The target is the flagellar protein FlgN from Paenibacillus.

Target sequence: MDRTEVFAQLQRLPEQLREAELAYYGALGRLEDAKLALHAKECELFNLGIIKGKNEQIRDAEVWQHTHELKRMVIKAKLEVDQTKSEYHYLKNKQDNVQLIAQLLLQLQ

Starting binder: VFISYDDLRKELEDILNSDDANNPEAIERVADRFEKEAAESGGDEAEKRYIRRFVQSILLVYLLLQ

Every structure and every verdict on binding here comes from computation, and none has been measured.

## Variant 1: R53D

We begin in the binder's third helix, where R53 rests against the target's Q95 and forms a salt bridge with its D96. R53D shortens the side chain and reverses its charge. Predicted binding is about the same.

D53 gives up both partners and touches the target's P14 instead. That salt bridge seems dispensable in this setting. The starting design remains our baseline, the design to beat.

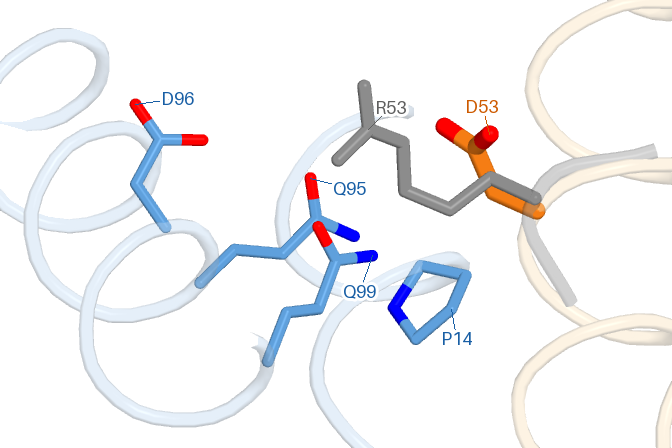
R53D near the target's P14, Q95, D96 and Q99, with the old side chain in gray, the new one in orange and target residues in blue. Each close-up shows one of several predicted models, with close polar atoms joined by dashes; the description keeps to bonds found in a majority of the models.

## Variant 2: F54K

Next door, the binder's F54 lays its ring against the target's Q11 and P14. F54K swaps that ring for a flexible, positively charged chain. This variant comes out ahead in the prediction.

K54 keeps P14, lets go of Q11 and forms a salt bridge with the target's E15. Lysine plausibly suits this spot because its carbon chain can lie on proline while its tip reaches an acid. Other contacts shift too: the binder's R49 engages the target's E21 and Y25, and its Y50 reaches P14, while its V1, Y5 and D44 lose their contacts. The gain may owe something to this resettling. We carry F54K forward.

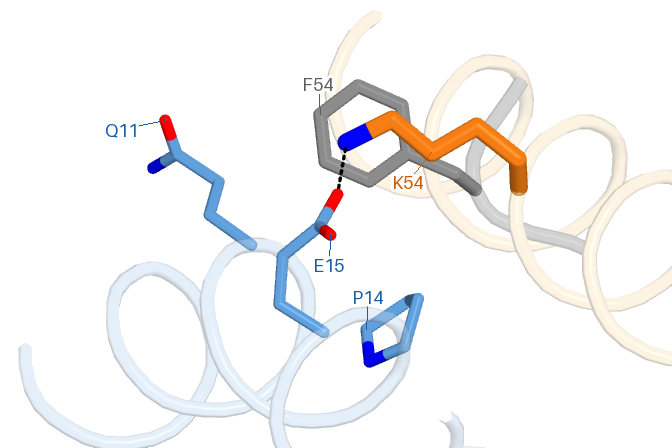
F54K beside the target's Q11, P14 and E15.

## Variant 3: R49F

The binder's R49 now has a salt bridge to the target's E21 and a hydrogen bond to its Y25. With R49F, we put an aromatic ring there. Predicted binding is far weaker.

The prediction cannot place this binder with confidence, so we have no new contacts to read. Phenylalanine can make neither of arginine's polar bonds, and their loss is a likely cause. The baseline keeps R49.

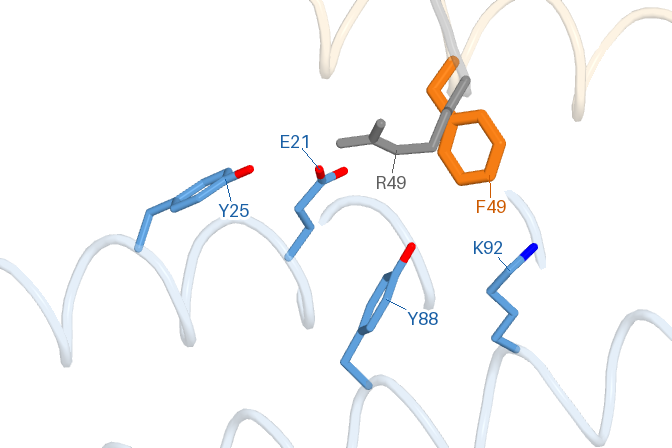
R49F with the target's E21, Y25, Y88 and K92.

## Variant 4: A46V

One helical turn earlier, the binder's small A46 touches the target's E21. A46V adds two methyl groups, and predicted affinity rises.

V46 still meets E21 and now also reaches the target's L22 and Y25. Alanine apparently leaves room unused, and valine fills it with nonpolar surface that suits a leucine and an aromatic ring. A46V joins F54K in the baseline.

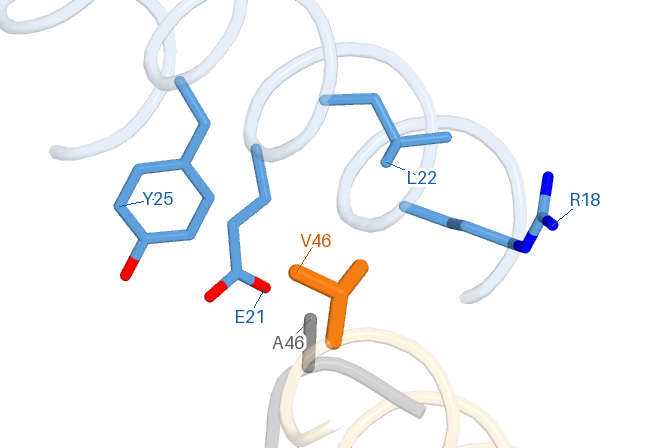
A46V among the target's R18, E21, L22 and Y25.

## Variant 5: E47A

Now take the binder's E47, which forms a salt bridge with the target's R18. E47A trims it to a methyl group. The variant underperforms in silico.

A47 has no lasting contact with the target. Farther along the helix, the binder's S57 and L63 gain contacts with the target's L10 and Q109, without making up the difference. The simplest reading is that R18 is better served by an acidic partner, and we keep E47.

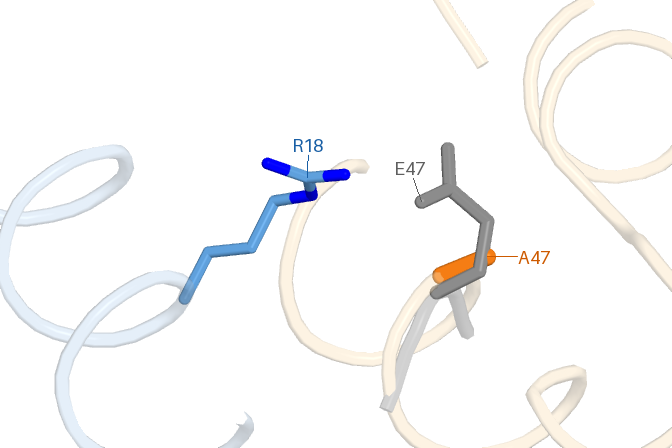
E47A opposite the target's R18.

## Variant 6: N23G

N23 sits in a loop of the binder and makes no steady contact with the target. N23G removes its side chain. In the prediction, the two designs finish about level.

G23 stays clear of the target as well. Some contacts rearrange elsewhere, including loss of the bridge from the binder's E47 to the target's R18, while the binder's Y5 picks up R18. A distant loop gives no obvious reason for that, so we should be cautious about leaning on any single modelled contact. The baseline stands.

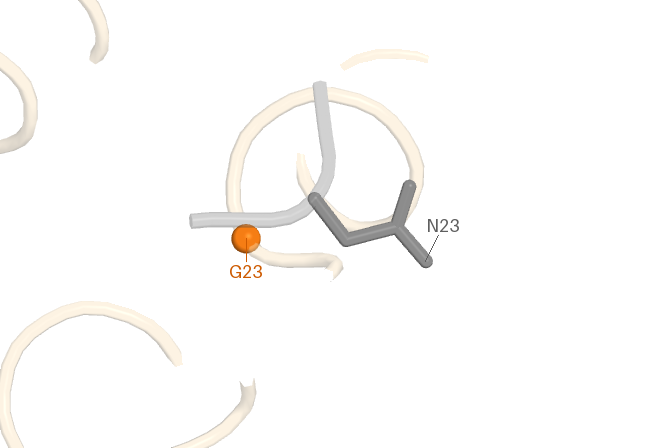
N23G, with the old binder laid onto the new pose and no target residue near enough to draw.

## Variant 7: Y62W

Back on the third helix, the binder's Y62 also lacks a steady partner on the target. Y62W enlarges its ring system. Predicted affinity holds roughly steady.

W62 finds no partner either. Extra aromatic surface presumably offers little when it does not meet the target, so Y62 stays.

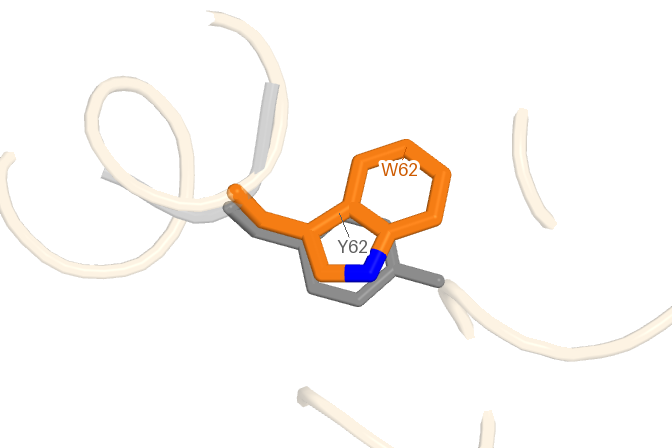
Y62W, with no target residue close enough to be shown.

## Variant 8: R53D

We return to R53D, this time with K54 and V46 in place. Here the binder's R53 lies against the target's P14, L17 and Q95, forms a salt bridge with E21, and hydrogen bonds to Y88 and Q95. The variant outperforms the baseline in silico.

D53 retains only P14 and Q95, including a hydrogen bond to Q95. Meanwhile the binder's R49 settles against the target's E21, and its S57 against L10. The contacts alone do not explain the gain. Perhaps, with R49 and K54 close by, an acid relieves crowding of positive charge and leaves E21 to R49. That would fit the neutral result before K54 was present. R53D enters the baseline.

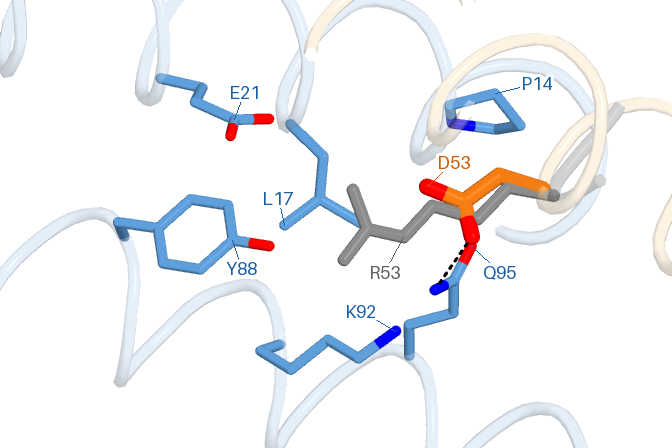
R53D with the target's P14, L17, E21, Y88, K92 and Q95.

## Variant 9: R49P

In this baseline, the binder's R49 both leans on the target's E21 and pairs with its charge. R49P puts a proline into the helix. Predicted affinity falls sharply.

P49 makes no steady target contact, and the binder's V46 loses the target's E21 and L22, although a few new contacts appear elsewhere. Proline lacks the backbone hydrogen that a helix relies on, so distortion may contribute. But phenylalanine was also very costly here, and what the two share is the loss of the salt bridge. We keep R49.

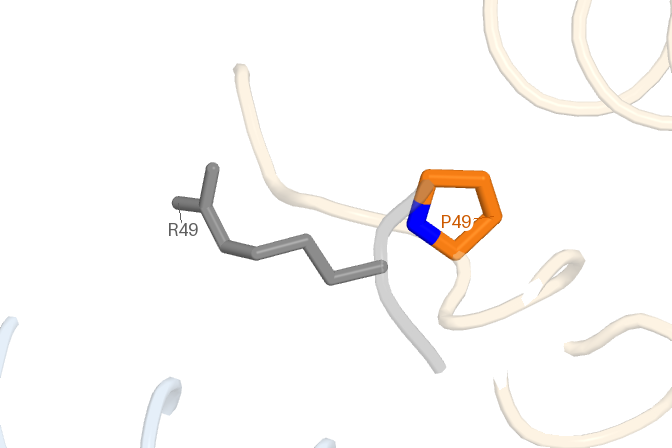
R49P, with the old binder overlaid on the new pose and no target residue within drawing range.

## Variant 10: S57M

The binder's S57 touches the target's L10 and hydrogen bonds to its backbone. S57M offers a longer, nonpolar side chain. The predicted outcome is essentially a tie.

M57 spreads over the target's L10, Q11 and P14 but gives up the hydrogen bond, and the binder's D53 loses its packing against Q95. The added surface probably just offsets those losses. S57 remains.

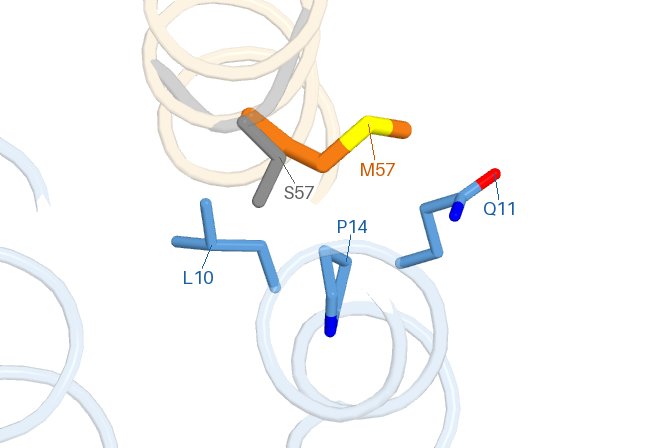
S57M next to the target's L10, Q11 and P14.

## Variant 11: L64Y

Near the end of the helix, the binder's L64 nestles among the target's F7, A102, L105 and L106, while its backbone hydrogen bonds to R3. L64Y introduces a larger ring with a polar tip. This variant comes out far behind in the prediction.

Y64 contacts R3, F7 and L106 and has a hydrogen bond to R3, but it no longer reaches A102 or L105. The binder's L65 also loses the target's F7, and its R49 no longer packs against E21. Tyrosine is likely too big and too polar to sit where leucine does in this greasy pocket. The baseline retains L64.

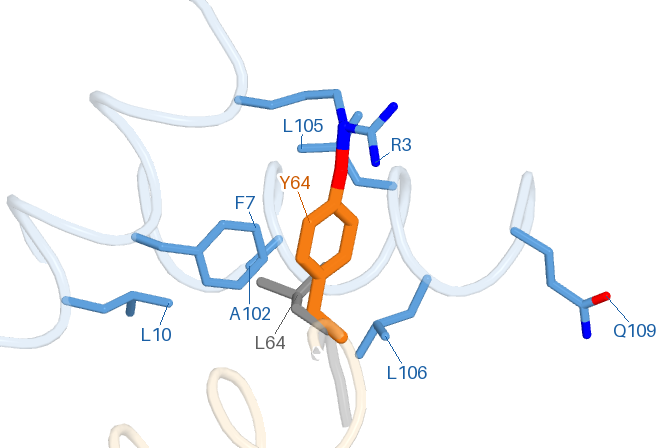
L64Y amid the target's R3, F7, L10, A102, L105, L106 and Q109.

## Variant 12: L65K

Its neighbor on the binder, L65, touches only the target's F7. L65K makes this position charged. Predicted binding hardly moves.

K65 still lies against F7, though the binder's Q56 and S57 lose packing against the target's Q99 and L10. This position is probably exposed enough for lysine's carbon chain to stand in for leucine while its charge stays in water. We stay with L65.

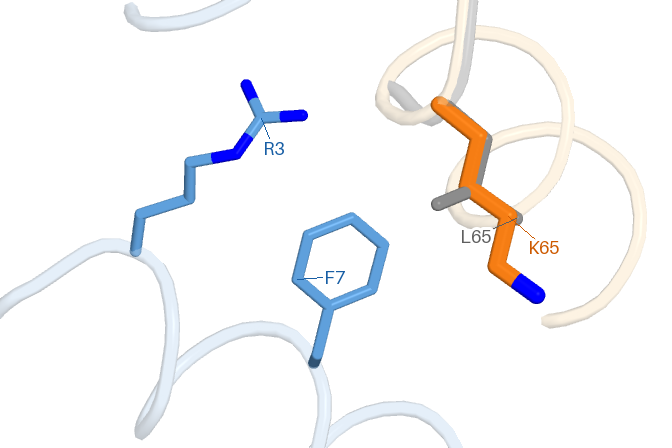
L65K near the target's R3 and F7.

## Variant 13: Y50T

The binder's Y50 stretches across the target's P14, E15 and R18. Y50T replaces the ring with a short, branched side chain. Predicted binding is weaker.

T50 keeps P14 and R18 but loses E15. The binder's R49 and Q56 also shed packing contacts, while its Y5, E47 and K54 gain some. A broad ring likely covers this stretch better than threonine, which is also less comfortable in a helix. Y50 is kept.

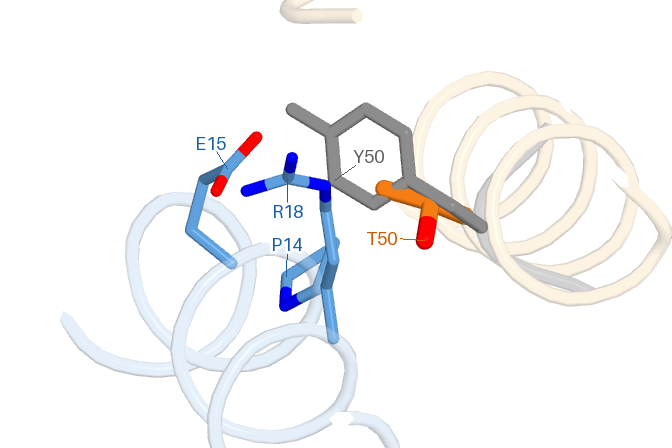
Y50T against the target's P14, E15 and R18.

## Variant 14: E47I

Consider again the binder's E47 and its salt bridge to the target's R18. E47I substitutes a bulky nonpolar group. The variant underperforms by a wide margin in silico.

I47 only grazes R18, and the binder's R49 stops packing against the target's E21. The binder's K54 regains a salt bridge to E15, which does not rescue the result. Both alanine and isoleucine remove the acid, so charge is the likely common factor, and isoleucine's branched shape may add to the cost. E47 stays in the baseline.

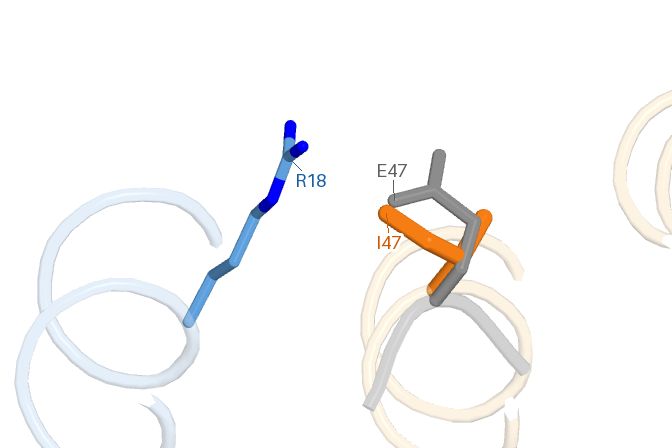
E47I facing the target's R18.

## Variant 15: L63W

The binder's L63 rests on the target's L106. L63W supplies a much larger side chain there. Predicted affinity is little changed.

W63 keeps L106 and adds a hydrogen bond from its backbone to the target's Q109. The ring finds no further packing partner, which suggests an open edge that tolerates bulk without rewarding it. We keep L63.

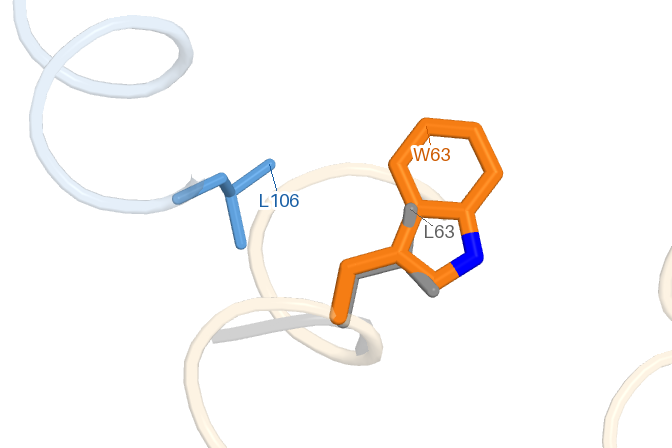
L63W alongside the target's L106.

## Variant 16: L65F

At the binder's L65, which touches the target's F7, we now try an aromatic ring with L65F. The prediction puts it on a par with the baseline.

F65 contacts the target's R3 as well as F7, but the binder's L64 loses F7, so the gain and loss may cancel. As with lysine, this position appears permissive. The baseline is unchanged.

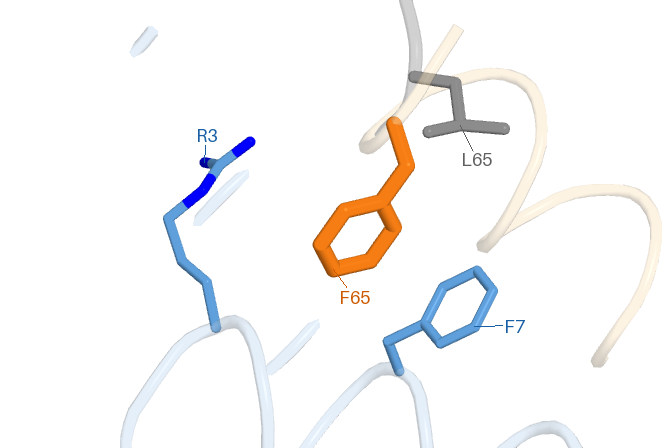
L65F beside the target's R3 and F7.

## What this target wants

The best design overall is variant 8, which carries A46V, R53D and F54K. Its predicted binding is far stronger than that of the starting design, and its interface is modelled with confidence.

Final binder: VFISYDDLRKELEDILNSDDANNPEAIERVADRFEKEAAESGGDEVEKRYIRDKVQSILLVYLLLQ

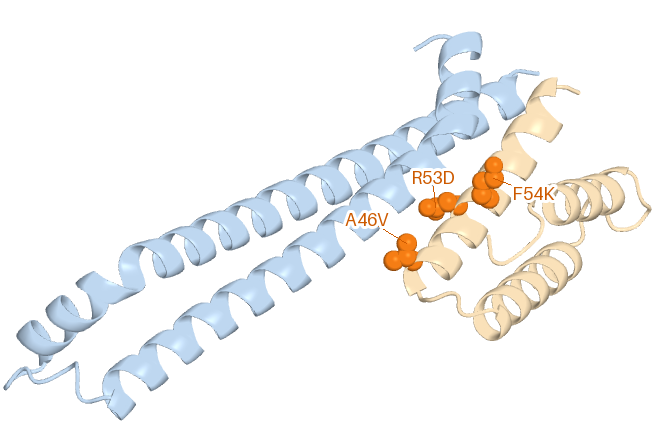
The whole final complex, with the target in pale blue, the binder in pale orange and the side chains that differ from the start as orange spheres.

The binder's third helix carries the interface. At its beginning, the predictions favor matched charges: an acid at binder position 47 for the target's R18, and arginine at 49 for its E21. Beside them, they favor valine over alanine at 46, against the target's L22 and Y25, and tyrosine's broad ring at 50, across P14, E15 and R18.

In the middle, they favor lysine over phenylalanine at binder position 54, beside the target's P14, although its bridge to E15 comes and goes and is absent from the final model. Aspartate at 53, facing the target's Q95, helps only once the other two changes are present.

At the far end, the surface is nonpolar. The binder's L60 and V61, never varied here, cover the target's L10, and the predictions favor leucine at 64 for the pocket formed by the target's F7, A102, L105 and L106.

What they advise against is removing the charge at binder position 47 or 49, putting proline into this helix, shrinking the ring at 50, or crowding the pocket at 64 with tyrosine. Positions 23, 57, 62, 63 and 65 accept the changes tried, with no clear predicted gain.